User: The target is a guanylate kinase-like domain-containing protein from a Berkelbacteria bacterium, and the binder is a nanobody.

Target: MKPVPVLVVGPSGVGKNVIIDRIVPMFPNLEFYKTTTTRPQRTPGEDKYHFVSEEAFTRLIEAGAFLEWEEFDHHRYGTQIRHLREILDRGQYPVPRSAIDVRGVVSYKRTFPGTLAIFIAYESLGDMPDRLRRTRPMMTEQDIAGRLAIAQREMEQQDVCEATVINRAGKLDEAVEEVAQIIEHHLGLRRHSASGSVPGTQGGA

Starting nanobody: QVQLQESGGGLVQPGGSLRLSCAASGTLFRYSKMGWYRQAPGKERELVASIGPSGSTNYAESVEGRFTISRDNVKNTLYLQMNSLKPEDTAMYYCRDFLSKSWGQGTQVTVSS

In silico complex, binder last:
């Protein structure tokens, strides 16, 4: 089976990045994708991004180099098709950490047919207002209502994904295990053994 | 490997009802988006309804309000309740597992007076 991108997507705050950070090290065949950004490097040795100037980013846009790009928090972030193709050519499965909406999922699937998209869903949005009041005490009730409406719309967008995993409160380990099972069964990949060795069985062992 | 087996089709008069079932074998049903497609003779296979694991649904405009898709994640079974059937609903109905990209063999629904 040829390698494909693996997308773990979902509403803001659902824990998708924590899940990604847990599952990628579990599998020898998964590899973090590095997003291209105009954000300045914050620490020496930070290597989670491809850092470029604003001018270089603009040239990449003009060259059609991005599968998708967006602006967030005054900086631009983009997914370069070439970088994804380089990972795939090494026999690795790229796993992006960036926020990907429904349009991004469609773009990945058009560019790389066979892309696996797994949606991480809230069990219920009923607790979201209280959680926001507790964790973001400066938010007004109007801001909270707006965030809830966005989350509801984002939950409706799971239709573009082949699979959904519910991340229940206090049950992050279960959500991680379910995502790992989908990757194992759908892609035929094997996890690292507990000793760090990879058995010579199916897939990337 | 995922296997899908449809049942519940048959001959029914206009205005009648049928309930289709699709039994799935496979460990991933409870995570998979599922759907019903139909194909009338000489026509392309078209989506009728889909349902995500958390219950989100989508319906073709021609069946909305008349058909209800549902799922049982314990029994690994997908359902389509078809009410107020019309002759234009006549088709072979197929179960689709979007994660595995599997199809069932289909069950015939015929609506005629």
């Amino acid at each position: 089976m040829k390698p494909v991108p693996v997308l773990v997507v979902g509403p803001s705050g659902v824990g998708k990045n924590v899940i990604i950070d847990r599952i990628v090290p579990m599998f020898p065949n998964l590899e973090f994708y590095k997003t291209t950004t105009t954000r300045p490097q914050r620490t020496p040795g930070e290597d989670k991004y491809h850092f470029v100037s604003e001018e270089a980013f603009t040239r990449l846009i003009e060259a059609g180099a991005f599968l998708e790009w967006e602006e967030f928090d005054h900086h631009r972030y983009g997914t370069q098709i070439r970088h994804l193709r380089e990972i795939l050519d090494r026999g690795q499965y790229p796993v992006p950490r960036s926020a990907i909406d429904v349009r991004g999922v469609v773009s990945y699937k058009r560019t790389f047919p066979g892309t696996l998209a797994i949606f991480i869903a809230y069990e219920s949005l009923g607790d979201m207002p209280d959680r926001l009041r507790r964790t973001r005490p400066m938010m007004t009730e109007q801001d909270i209502a707006g965030r809830l409406a966005i989350a509801q719309r984002e939950m409706e967008q799971q239709d573009v994904c082949e699979a959904t995993v519910i991340n229940r409160a206090g049950k992050l380990d279960e959500a991680v295990e379910e995502v790992a099972q989908i990757i194992e069964h759908h892609l035929g990949l094997r996890r690292h053994s507990a000793s760090g060795s990879v058995p010579g069985t199916q897939g990337g062992a | 490997q995922v296997q899908l087996q449809e049942s519940g089709g048959g001959l029914v008069q206009p205005g009648g009802s049928l309930r289709l079932s699709c039994a799935a074998s496979g460990t991933l049903f409870r995570y998979s988006k599922m759907g019903w497609y139909r194909q009338a003779p000489g026509k392309e296979r078209e989506l009728v309804a889909s349902i995500g694991p958390s219950g989100s649904t989508n319906y073709a405009e021609s069946v909305e309000g008349r058909f209800t898709i549902s799922r049982d994640n314990v029994k690994n079974t997908l359902y389509l309740q078809m009410n107020s059937l019309k002759p234009e609903d006549t088709a072979m109905y197929y179960c689709r597992d979007f994660l595995s990209k599997s199809w069932g063999q289909g069950t015939q629904v015929t609506v005629s007076s």

Where is the site?

Advisor: It spans a helical stretch of the target around Q158 and D159, a loop and strand from C161 to V165, and a helix carrying E178, I182, H185 and H186. Nanobody numbering is sequential along the chain. All structures and outcomes here are computed, and none is a binding measurement.

User: The nanobody's L99, in CDR3, rests against the target's E162, A163 and H186, with a backbone hydrogen bond to H186. What does L99Y do?

Advisor: This variant is predicted to bind much more weakly and has no reliable docked position. Tyrosine's rigid ring may fit poorly where leucine sits.

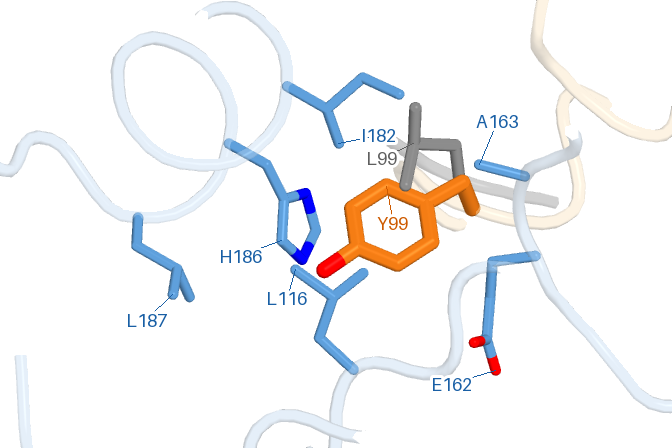
L99Y laid onto the parent's pose near E162, A163 and H186, with the old side chain gray, the new one orange and target residues blue. Each close-up shows one of several predicted models, with close polar atoms joined by dashes; a bond that most other predictions lack is treated as absent in the text.

User: In CDR1, T27 grazes the target's H185 and S32 grazes E162. What about T27E with S32Y?

Advisor: Predicted binding is far weaker, and the placement is uncertain. Added charge near an acidic site or added bulk could be responsible, but the two effects cannot be separated.

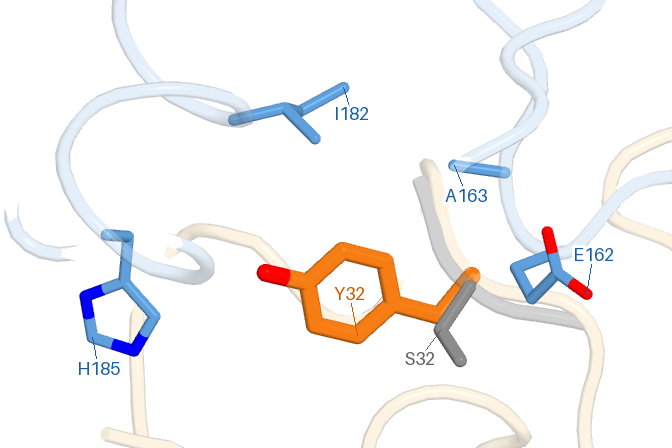
S32Y near the target's E162, A163, I182 and H185.

User: P53, in CDR2, lies against the target's T164. How does P53I fare?

Advisor: It is expected to bind much more weakly, with no dependable pose. Proline restricts the backbone and may hold the loop in a shape that isoleucine cannot maintain.

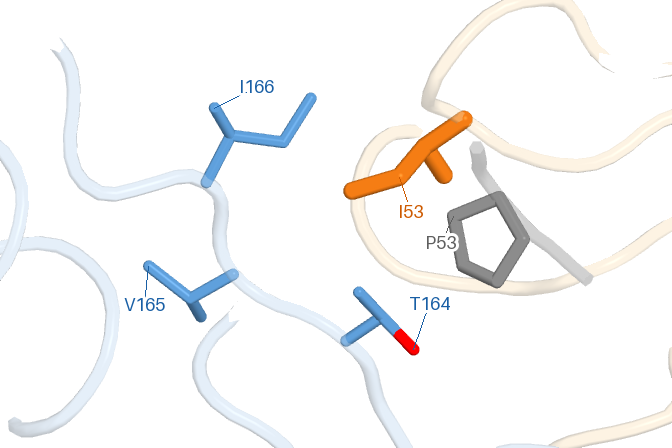
P53I beside the target's T164, V165 and I166.

User: K33, in CDR1, forms a salt bridge with the target's D159, a hydrogen bond to its backbone, and a backbone-to-backbone bond with E162. And K33G?

Advisor: The prediction is for much weaker binding, without a settled pose. Glycine removes the positive side chain that reaches D159, and its flexibility may also loosen the backbone pairing.

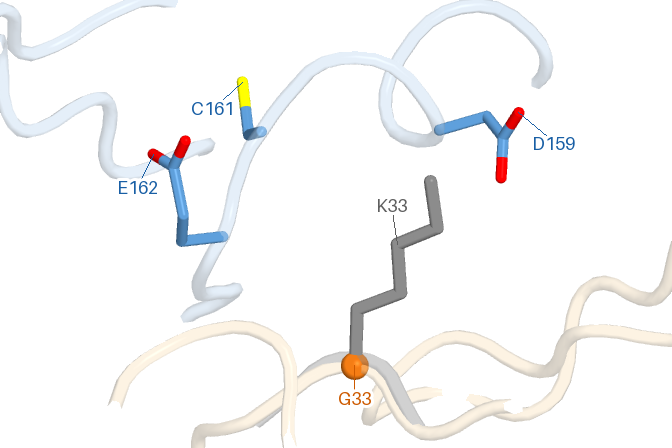
K33G laid onto the parent's pose near D159, C161 and E162.

User: R30, also in CDR1, makes a salt bridge with the target's E178. What happens with R30H?

Advisor: The variant is predicted to bind more weakly. H30, shorter and mostly uncharged, keeps no lasting contact with the target, though that alone need not explain the drop.

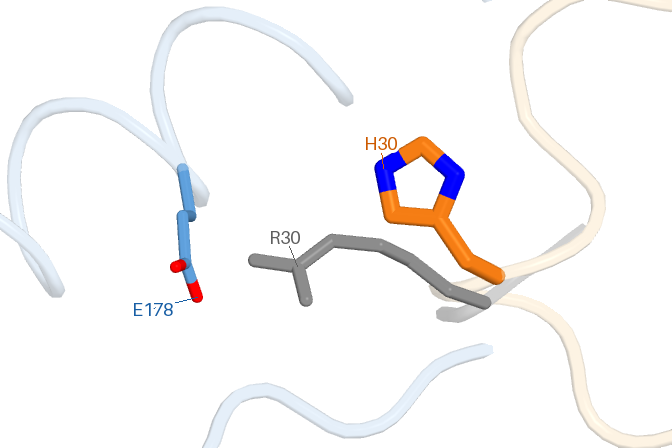
R30H near the target's E178.

User: S54, in CDR2, hydrogen-bonds to the target's Q158. What does S54T change?

Advisor: It is predicted to bind more tightly and becomes the parent. T54 retains the hydrogen bond and also nestles against Q158 and I166. Its extra methyl group probably fills a little space while the hydroxyl keeps its partner.

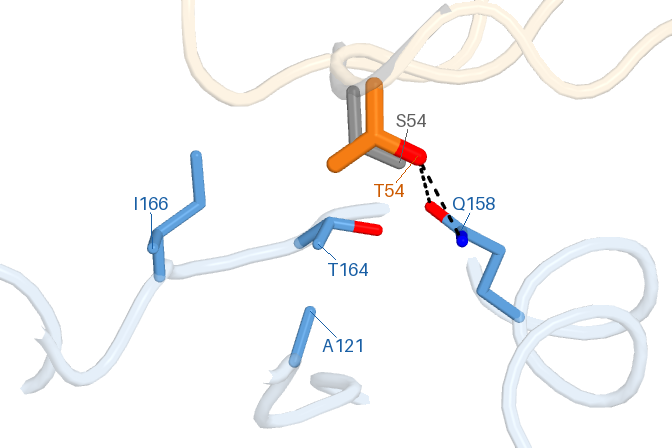
S54T among the target's A121, Q158, T164 and I166.

User: L28, in CDR1, leans on the target's I182 and H185, while S56, in CDR2, only brushes Q158. What about L28F with S56R?

Advisor: The pair is predicted to bind more tightly, and both substitutions carry forward. F28 covers Q181 as well as I182 and H185. R56 lies along E156 and Q158 and forms a salt bridge with D159, while the nanobody's Y31 picks up V165. A broad ring on the helix and a positive charge near acidic residues are both plausible gains, but neither is tested alone.

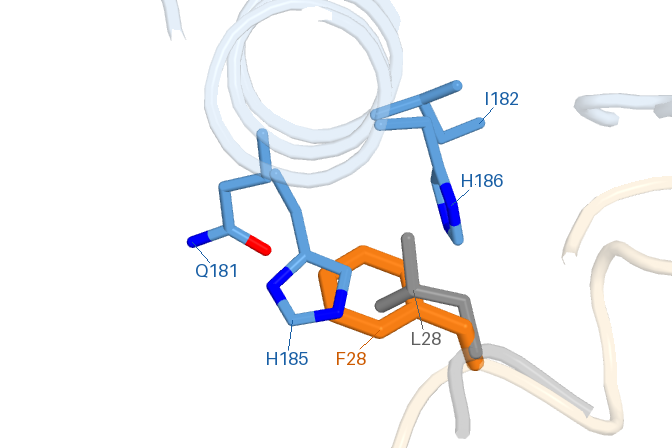
L28F against the target's Q181, I182, H185 and H186.

User: G52, in CDR2, has no consistent target contact. How does G52V compare with the parent?

Advisor: Modelled binding is tighter, so V52 joins the parent. Valine meets the target's Q158, and T54 settles against that residue again, although Y31 loses V165. The small hydrophobic side chain seems to fill a gap left by glycine.

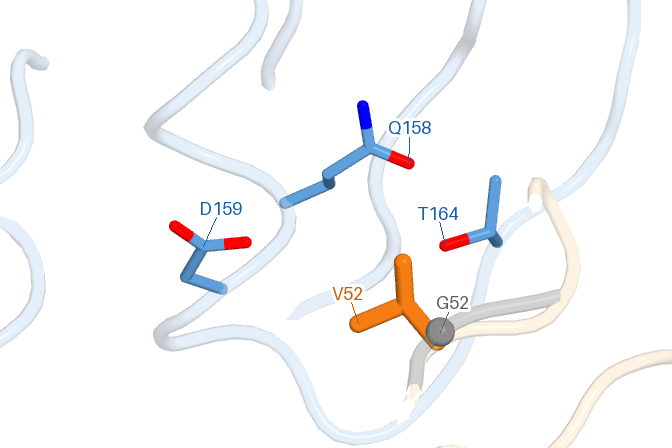
G52V near the target's Q158, D159 and T164.

User: F28 covers the target's Q181, I182 and H185, and S32 still just reaches E162. What do F28I and S32N do together?

Advisor: This variant is predicted to bind more weakly. I28 holds only H185, and N32 remains marginal at E162. R30 and Y31 lose their bonds to E178, though L99 regains its backbone bond to H186. Reduced coverage of the helix is a likely cause, but S32N may contribute.

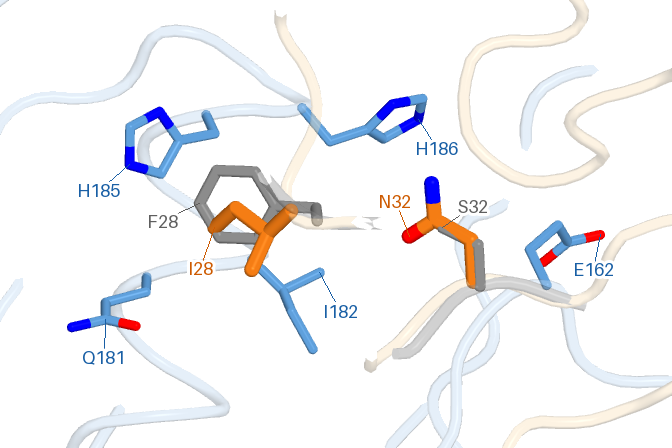
F28I and S32N near the target's E162, Q181, I182 and H185.

User: F98, in CDR3, makes only glancing contact with the target's E162. And F98W?

Advisor: Predicted binding is about the same, and the parent keeps F98. The larger ring does rest on E162, but that contact apparently adds little.

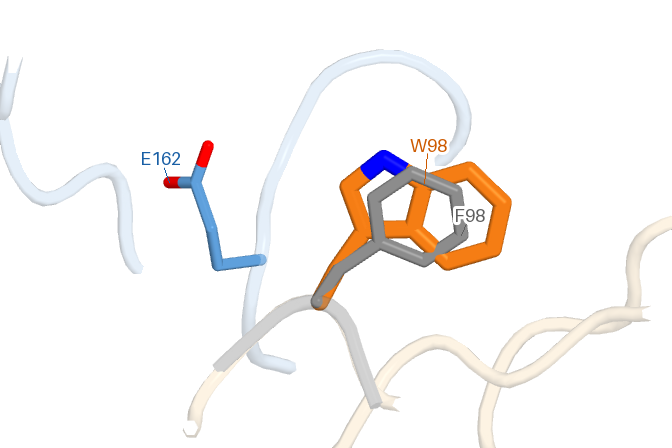
F98W beside the target's E162.

User: R30 pairs with the target's E178, and L99 now sits among E162, A163, I182 and H186. What about R30Y with L99Q?

Advisor: Together they are predicted to bind much more weakly. Y30 merely skims R168. Q99 keeps I182 and makes a backbone bond to H186, but leaves E162 and A163, while the nanobody's K101 meets H186. Polar glutamine may suit leucine's niche poorly, although R30Y could share the cost.

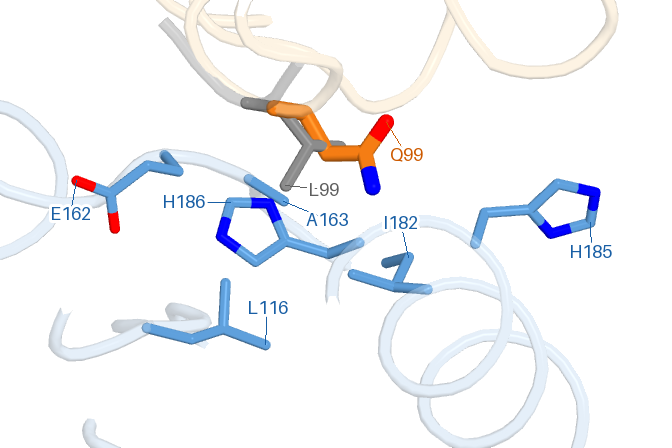
L99Q near the target's E162, A163, I182 and H186.

User: Y31, in CDR1, pairs its backbone with the target's T164, hydrogen-bonds to E178 and lies against E178 and I182. What does Y31F do?

Advisor: Binding is expected to be essentially unchanged, so Y31 stays. F31 loses the hydrogen bond to E178, keeps the other contacts and adds V165, and L99 recovers its backbone bond to H186. The hydroxyl therefore looks dispensable.

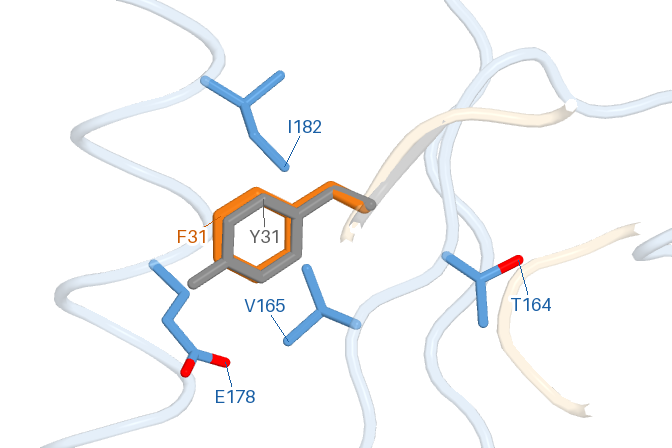
Y31F among the target's T164, V165, E178 and I182.

User: Back at L99, with its neighbours E162, A163, I182 and H186 on the target, how does L99F fare?

Advisor: It is predicted to bind far more weakly. F99 touches the same residues and Y31 gains V165, but K33 loses its backbone bond and packing with E162, and R56 comes off Q158. The ring may push the surrounding interface out of position. Since tyrosine also fares badly, shape seems to matter beyond hydrophobicity.

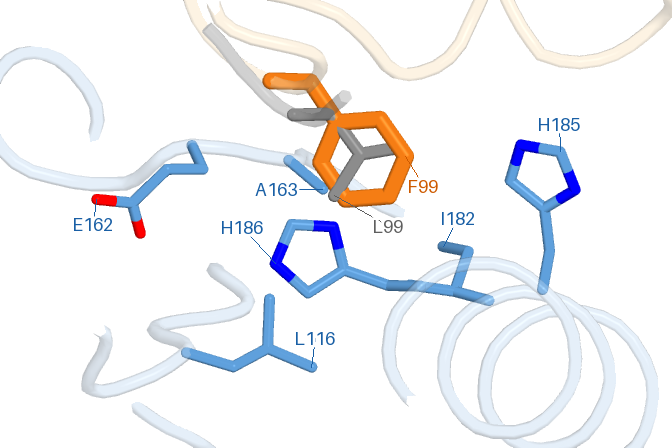
L99F among the target's E162, A163, I182 and H186.

User: T54 hydrogen-bonds to the target's Q158 and sits against it. What happens with T54H?

Advisor: Much weaker binding is predicted. H54 trades Q158 for A121, T164 and I166, while R56 loses Q158 and R30 loses its salt bridge. This position appears to suit a small hydroxyl-bearing residue, and the ring probably displaces the loop.

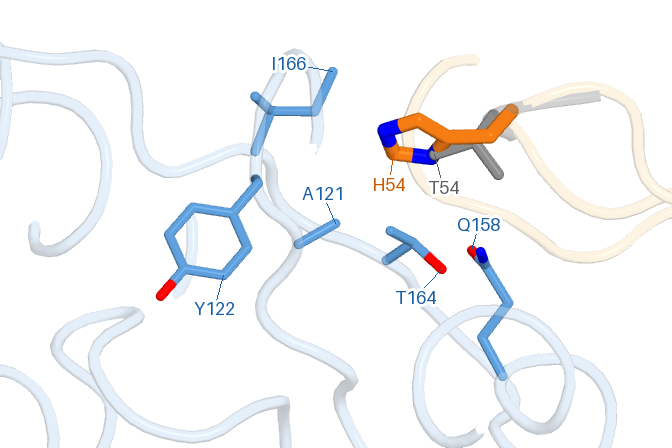
T54H among the target's A121, Q158, T164 and I166.

User: In the parent, R30 still has its salt bridge to the target's E178. What about R30N?

Advisor: The variant is predicted to bind about as tightly as the parent, which retains R30. N30 makes no persistent target contact, so the salt bridge seems unnecessary here. Histidine also loses it, in an earlier parent, and the contacts do not explain why the outcomes differ.

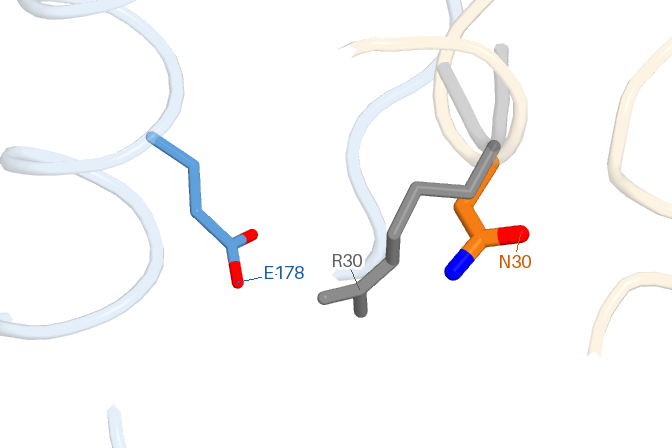
R30N near the target's E178.

User: F28 lies across the target's Q181, I182 and H185. What does F28W bring?

Advisor: Computed binding hardly changes, and F28 remains. W28 keeps those contacts, extends to H186 and hydrogen-bonds to H185. There appears to be room for a larger ring, but no clear benefit.

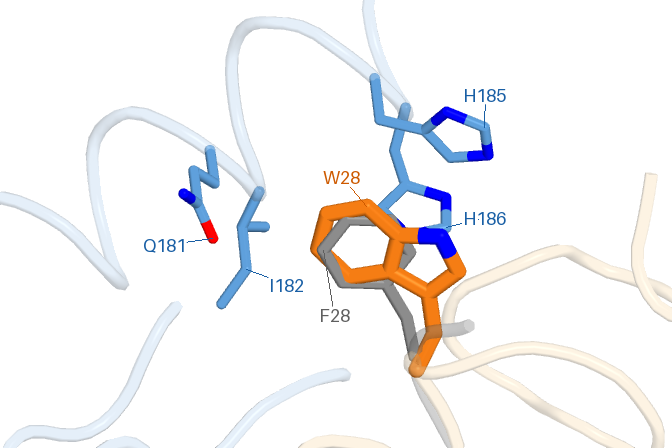
F28W against the target's Q181, I182, H185 and H186.

User: Which design is best overall?

Advisor: The one carrying L28F, G52V, S54T and S56R. It is predicted to bind much more tightly than the starting nanobody, and its modelled interface is confident.

Final nanobody: QVQLQESGGGLVQPGGSLRLSCAASGTFFRYSKMGWYRQAPGKERELVASIVPTGRTNYAESVEGRFTISRDNVKNTLYLQMNSLKPEDTAMYYCRDFLSKSWGQGTQVTVSS

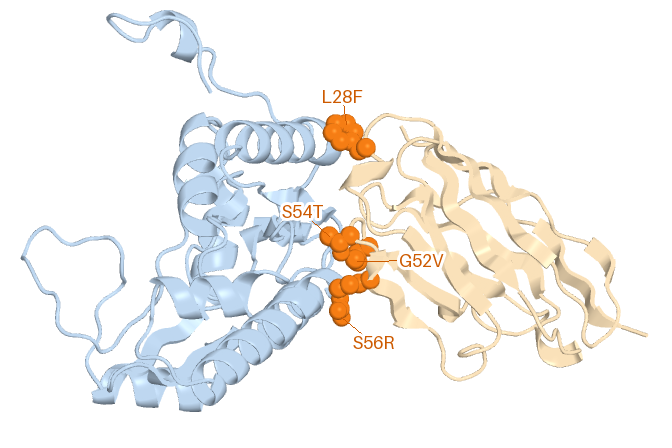
The final complex, with the target pale blue, the binder pale orange and side chains that differ from the start as orange spheres.

User: What does this target want from a binder?

Advisor: The predictions favor a core in which binder positions 31 and 33 pair their backbones with the target's T164 and E162. Position 31 accepts tyrosine or phenylalanine against I182, and lysine at 33 reaches D159. Leucine is preferred at 99, between the target's E162 and H186, and an aromatic ring appears to suit 28, over Q181, I182 and H185.

Around the target's Q158, they favor valine at binder position 52, proline at 53 and threonine at 54. Arginine at 56 fits too, although it arrives together with F28 and its salt bridge to D159 is absent from the final model.

They argue against aromatic rings at 99, glycine at 33, isoleucine at 53 and histidine at 54 or 30. The pairs T27E with S32Y, F28I with S32N, and R30Y with L99Q are also disfavored. Hydrogen bonding or a salt bridge to the target's E178 looks individually expendable, and tryptophan at 28 or 98 adds contact without a predicted gain in binding.